How does an antibody grip a helix whose exposed face is mostly polar and charged? Glutamates, an arginine and an asparagine all need partners to replace the water they lose on binding, and the nonpolar surface lies in modest patches around them. That is the problem posed by our target, the ACT domain of the UPF0735 protein CTC_00116 from Clostridium tetani. Every structure and outcome here is a model's prediction, and none comes from an experiment.

Here is the target: IISVTLNHRPGTLSKILDKIALYKGNILTINQEIPIHNTANVNITFDISQLNIEFNRLLEEISAMDNVIKLDLIAM

And here is the starting antibody Fv: VH: EVQLVESGGGLVQPGGSLRLSCAASGFTFSYYNMVWVRQAPGKGLEWVAFIYEGGSDTYYADTMKGRFTISRDNSKNTLYLQMNSLRAEDTAVYYCTRGNVVQFYLEVWGQGTLVTVSS VL: DIQMTQSPSSLSASVGDRVTITCSASSSVKLFYWYQQKPGKSPKPWIYRATFLQSGVPSRFSGSGSGTDFTLTISSLQPEDFATYYCQHYHGGTITFGQGTKVEIK

Numbering runs sequentially along each chain. Antibody residues are marked HC for the heavy chain or LC for the light, and unmarked residues belong to the target. The site is the helix around Phe55 to Ala64, with Glu54 just before it and a strand bearing Leu71 and Leu73 alongside. Each variant is compared with the reference, the best design so far, which at first is the starting Fv.

We begin in CDR-H2 with HC glutamate 53 to arginine, which is predicted to hurt binding. The glutamate sits near the like charge of Glu54, but it also hydrogen-bonds to the backbone of Phe55 and Asn56 and to the Asn56 side chain. The arginine variant cannot be placed reliably. A carboxylate suits the exposed backbone NH groups at the start of a helix, and arginine presumably cannot take over that job.

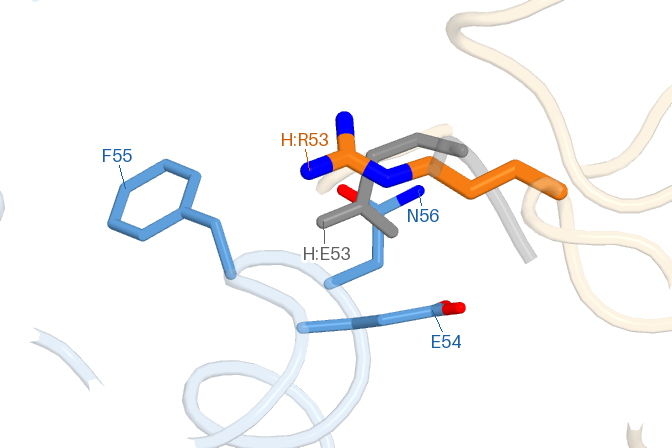
HC glutamate 53 to arginine beside Glu54, Phe55 and Asn56, with the old side chain gray, the new one orange and target residues blue. Only one of the repeated predictions is pictured each time, with dashes for its possible hydrogen bonds; a bond that most other predictions lack is treated as absent in the text.

Upon mutating HC glycine 55 to asparagine, the modelled complex forms less readily. The glycine backbone hydrogen-bonds to Glu54, while the variant finds no dependable binding mode. Perhaps this turn needs glycine's flexibility or small size.

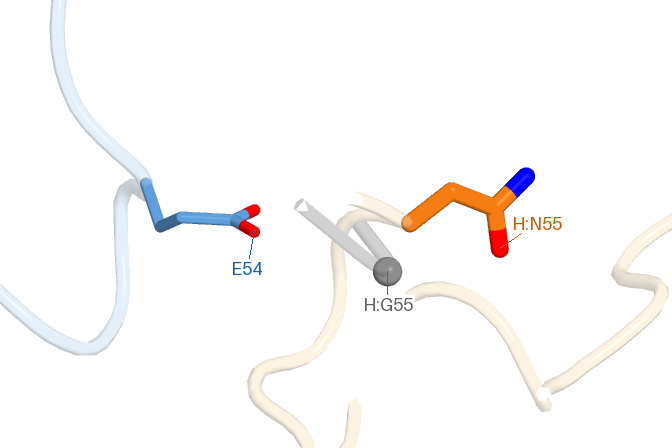
HC glycine 55 to asparagine near Glu54, with the variant overlaid on the reference pose.

Now we pair HC tyrosine 52 to serine with LC tyrosine 90 to phenylalanine, and predicted affinity falls. Both tyrosines hydrogen-bond to Glu60, and the HC ring also lies against Glu54, Asn56 and Arg57. The variant's placement is uncertain, and we cannot divide the blame between the mutations.

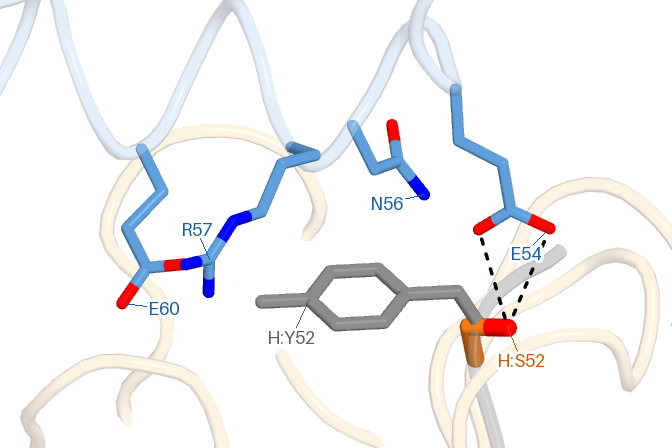
HC tyrosine 52 to serine, with Glu54, Asn56, Arg57 and Glu60.

HC tyrosine 31 to asparagine, together with LC histidine 91 to glycine, looks neutral for predicted binding. HC position 31, in CDR-H1, gives up its contact with Met76 but keeps its backbone hydrogen bond to Asn56. LC position 91 only grazes Glu60 either way. Neither original side chain seems essential.

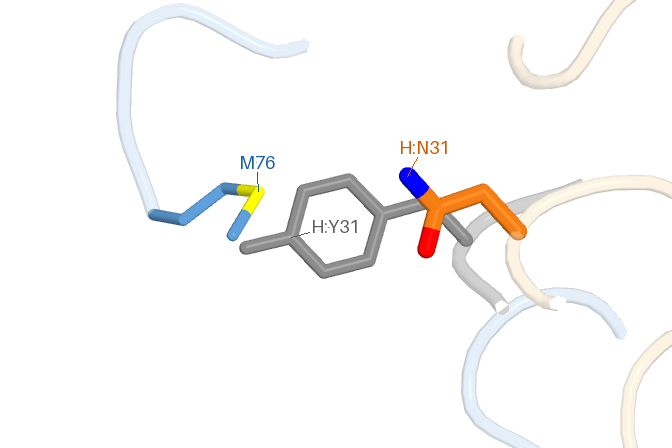
HC tyrosine 31 to asparagine, shown with Met76.

With HC glycine 55 to glutamate, the complex is expected to form less readily. Where glycine offers its backbone to Glu54, we now get no trustworthy arrangement. Repulsion from Glu54 may contribute, but neutral asparagine also does poorly, so charge is unlikely to be the whole explanation.

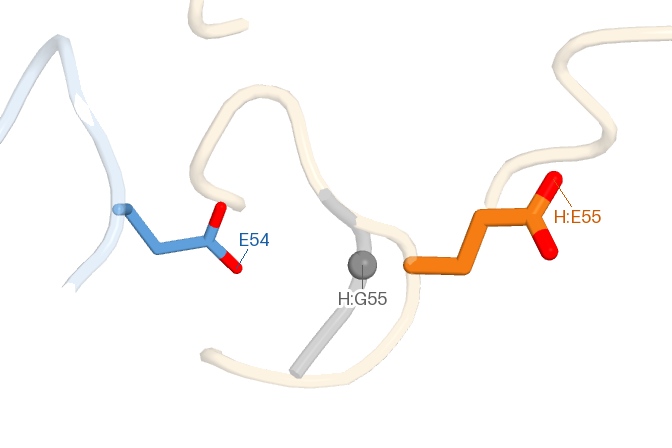
HC glycine 55 to glutamate, next to Glu54.

Computed affinity after HC glutamate 53 to valine is reduced, and the docking becomes uncertain. Valine removes the like charge near Glu54, but its side chain cannot hydrogen-bond to Phe55 or Asn56. As with arginine, those bonds appear to matter more than the repulsion.

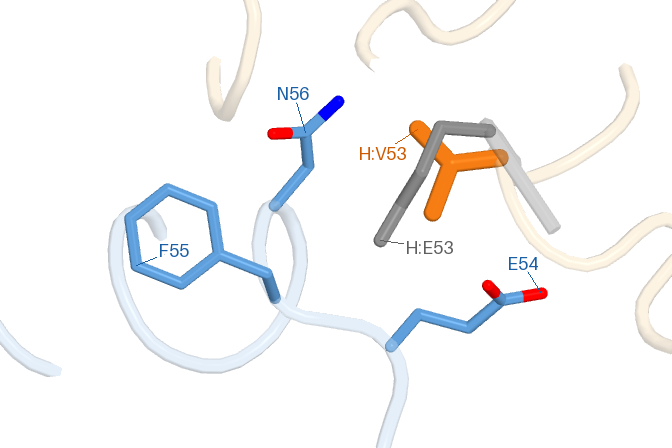
HC glutamate 53 to valine by Glu54, Phe55 and Asn56, with the variant overlaid on the reference pose.

HC asparagine 33 to leucine, in CDR-H1, seems to hurt binding in the model. The asparagine rests against Asn56 and hydrogen-bonds to it, whereas the leucine variant has no well-defined position on the target. Leucine is similar in size, so the missing amide is the likely cause.

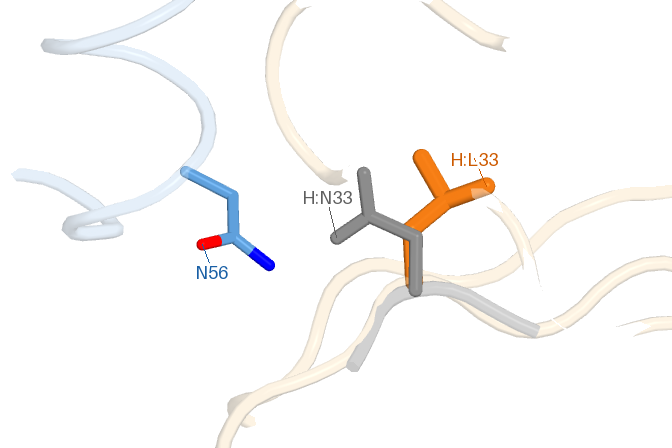
HC asparagine 33 to leucine at Asn56, with the variant overlaid on the reference pose.

Upon changing HC glycine 55 to aspartate, the predicted complex forms less readily. Again we cannot locate the variant with confidence, so the fate of the backbone bond to Glu54 is unknown. Shortening the acid does not help, which suggests that the turn has trouble accepting a side chain.

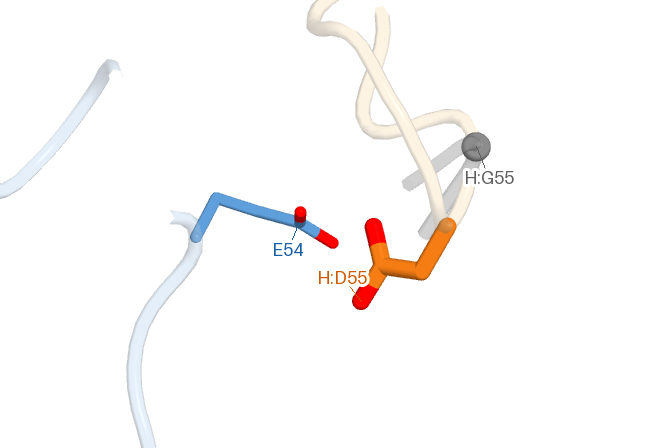
HC glycine 55 to aspartate, near Glu54.

Predicted affinity after HC tyrosine 52 to phenylalanine plus HC tyrosine 59 to arginine is about unchanged. Phenylalanine loses the hydrogen bond to Glu60 but still covers Glu54, Asn56 and Arg57. The new arginine makes no lasting contact, where tyrosine had bonded to Arg57. At HC position 52, the ring apparently matters more than the hydroxyl.

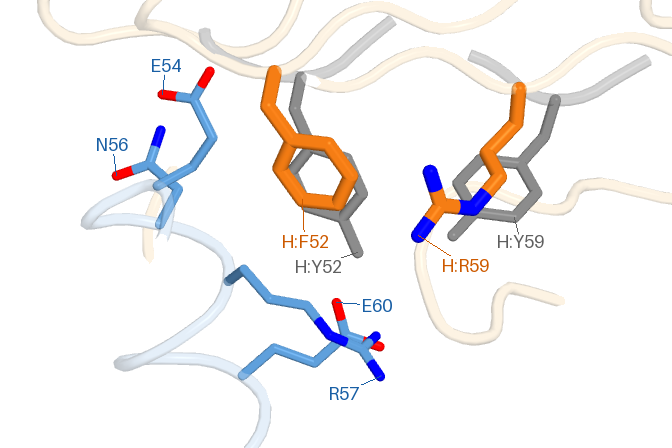
HC tyrosine 52 to phenylalanine and HC tyrosine 59 to arginine, with Glu54, Asn56, Arg57 and Glu60.

HC tyrosine 31 to threonine comes out neutral for modelled binding. The Met76 contact goes and the bond to Asn56 stays, just as with asparagine. This position seems to work through its backbone.

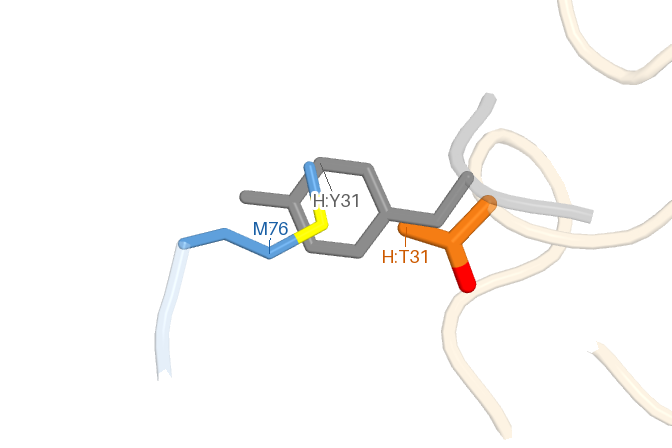
HC tyrosine 31 to threonine, alongside Met76.

With LC leucine 31 to phenylalanine, in CDR-L1, the complex is predicted to form more readily. Leucine has no steady contact, while the ring reaches Ser63 and Ala64, and LC Lys30 settles against Ala64 too. These small target residues probably leave room for a broad side chain. Although HC Gln103 loses its bond to the Leu71 backbone, this variant becomes the reference.

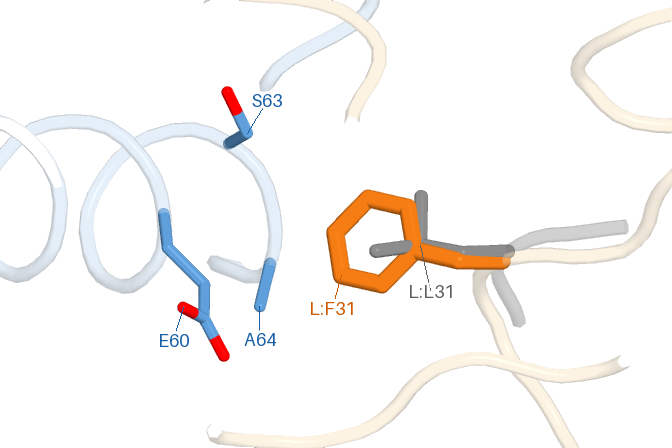
LC leucine 31 to phenylalanine, with Glu60, Ser63 and Ala64.

Computed affinity after LC glycine 92 to phenylalanine, in CDR-L3, improves. A backbone hydrogen bond to Glu60 gives way to a ring lying across Arg57, Glu60, Glu61 and Ala64. Even charged side chains have nonpolar stems, and covering them plausibly outweighs the salt bridges lost from HC Asp57 to Arg57 and from LC Lys30 to Asp66. We carry this mutation forward as well.

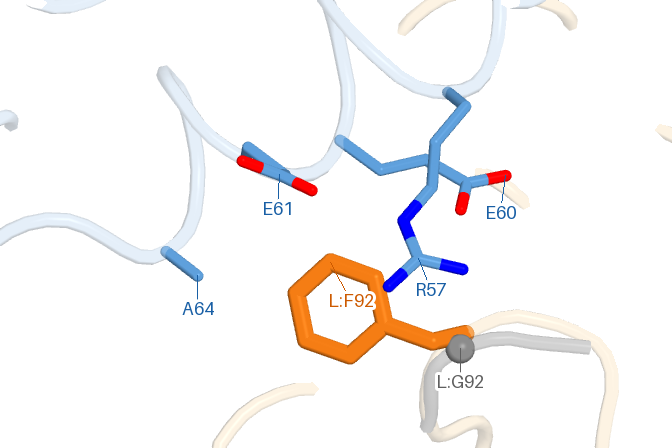
LC glycine 92 to phenylalanine, with Arg57, Glu60, Glu61 and Ala64.

LC tyrosine 90 to glutamine appears to leave predicted binding where it is. Tyrosine presses against Glu60 and hydrogen-bonds to it, while glutamine merely brushes it. The contacts do not explain why this costs so little, and the reference stands.

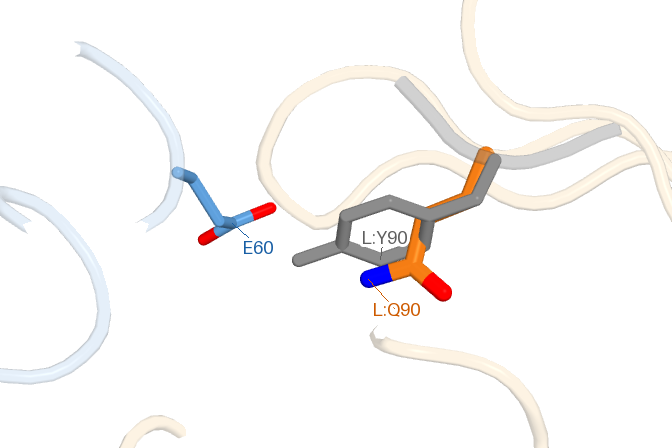
LC tyrosine 90 to glutamine, beside Glu60.

Upon mutating HC valine 102 to isoleucine, in CDR-H3, the modelled complex forms about as readily. Valine touches Leu71, Asp72 and Leu73 on the strand, and isoleucine keeps only Leu73. The extra carbon brings no evident advantage, so valine stays.

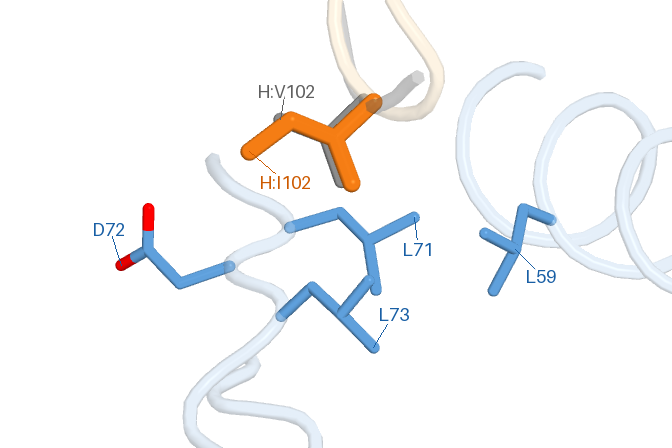
HC valine 102 to isoleucine, with Leu59, Leu71, Asp72 and Leu73.

Predicted affinity after HC tyrosine 52 to glycine drops sharply. The ring's contacts with Glu54, Asn56, Arg57 and Glu60 shrink to a faint touch on Glu54. HC Ser56 and HC Tyr59 also lose their hydrogen bonds, and new polar contacts elsewhere do not compensate. Set beside the phenylalanine variant, this points to the ring as a central support.

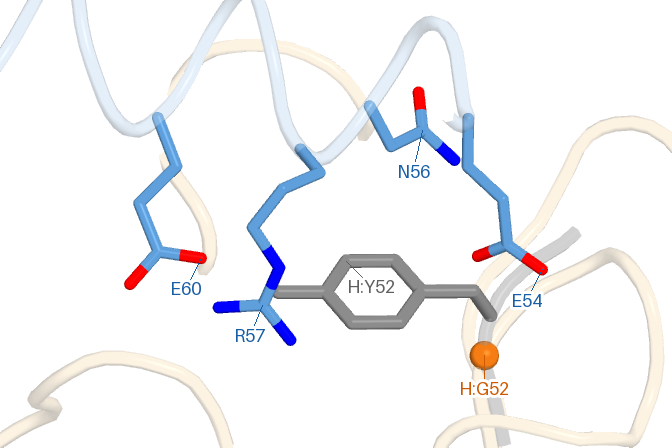
HC tyrosine 52 to glycine, with Glu54, Asn56, Arg57 and Glu60.

HC aspartate 57 to asparagine, combined with HC glycine 99 to glutamine, is predicted to help binding. Aspartate hardly meets Glu54, whereas asparagine lies against it and hydrogen-bonds to it, as HC Gly55 and HC Ser56 give up their own bonds there. In CDR-H3, glutamine adds only a glancing contact with Glu60. Replacing an acid with a donor beside Glu54 makes chemical sense, but neither mutation is tested alone. Both enter the reference.

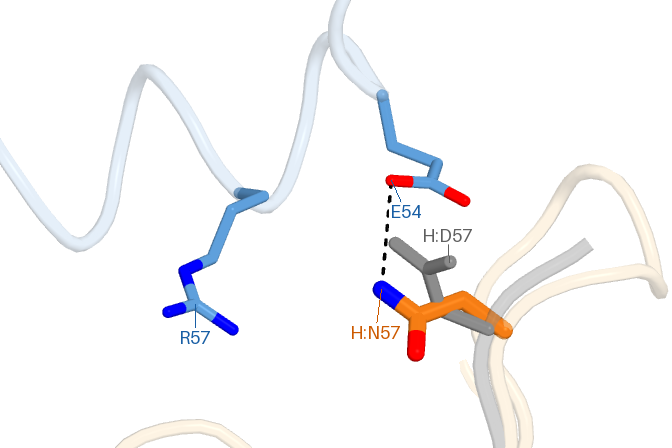
HC aspartate 57 to asparagine and HC glycine 99 to glutamine, with Glu54 and Arg57.

With HC glutamate 53 to leucine and LC phenylalanine 31 back to leucine, the computed complex forms far less readily. HC Leu53 still touches Glu54 and Asn56, but the hydrogen bonds to Phe55 and Asn56 are gone. LC Leu31 loses Ala64 and only skims Ser63. Both ends of the helix are affected, and earlier variants suggest that both mutations contribute.

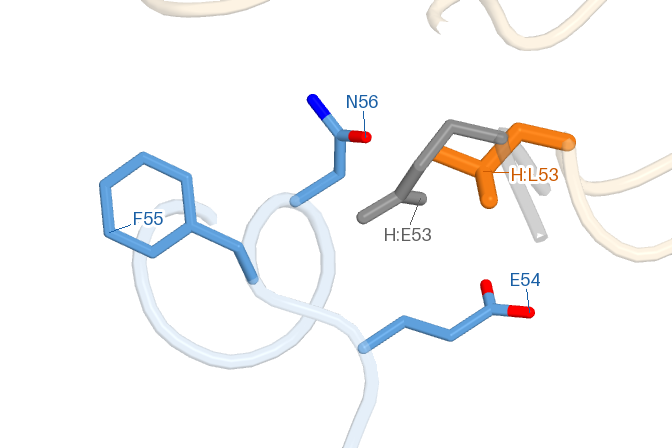
HC glutamate 53 to leucine, with Glu54, Phe55 and Asn56.

Expected affinity after LC tyrosine 90 to leucine is reduced. Leucine loses the hydrogen bond and most of the contact with Glu60, and HC Tyr52 no longer rests against that glutamate. Glutamine also makes little contact yet is tolerated in the preceding reference, so polarity beside the carboxylate may be what counts.

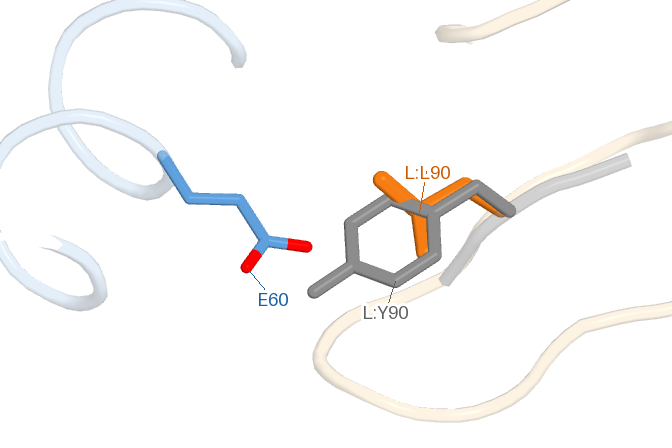
LC tyrosine 90 to leucine, next to Glu60.

The best design therefore carries LC leucine 31 to phenylalanine, LC glycine 92 to phenylalanine, HC aspartate 57 to asparagine and HC glycine 99 to glutamine. Its interface is modelled with confidence, and it is predicted to bind far better than the starting Fv.

Here is its sequence: VH: EVQLVESGGGLVQPGGSLRLSCAASGFTFSYYNMVWVRQAPGKGLEWVAFIYEGGSNTYYADTMKGRFTISRDNSKNTLYLQMNSLRAEDTAVYYCTRQNVVQFYLEVWGQGTLVTVSS VL: DIQMTQSPSSLSASVGDRVTITCSASSSVKFFYWYQQKPGKSPKPWIYRATFLQSGVPSRFSGSGSGTDFTLTISSLQPEDFATYYCQHYHFGTITFGQGTKVEIK

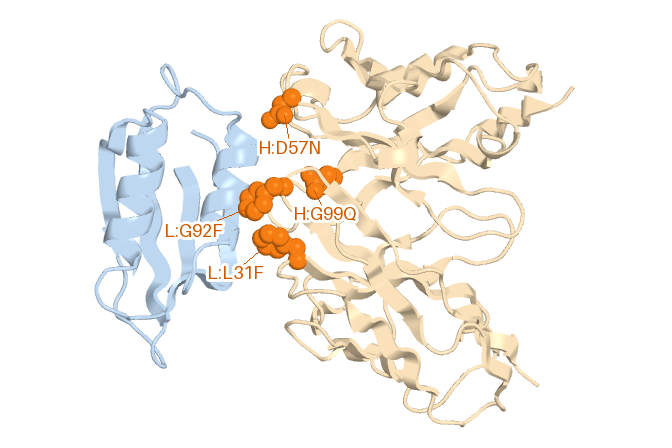
The whole final complex, with the target pale blue, the antibody pale orange and side chains that differ from the start as orange spheres.

So what does this target want? At the start of the helix, the predictions favor precise polar partners: HC Glu53 for the backbone of Phe55 and Asn56, HC Asn33 for Asn56 and, more tentatively, HC Asn57 for Glu54, which comes paired with HC Gln99. Along the helix they favor aromatic rings, with HC position 52 over Glu54 to Glu60, LC Phe92 over Arg57 to Ala64, and LC Phe31 over Ser63 and Ala64. LC position 90 does best with a polar residue beside Glu60, HC position 102 accepts valine or isoleucine against the strand, and HC position 31 is permissive. They argue against removing the ring at HC position 52, replacing HC Gly55, putting aliphatic side chains in place of the polar partners, or reversing the charge of HC Glu53 just because another acid is nearby.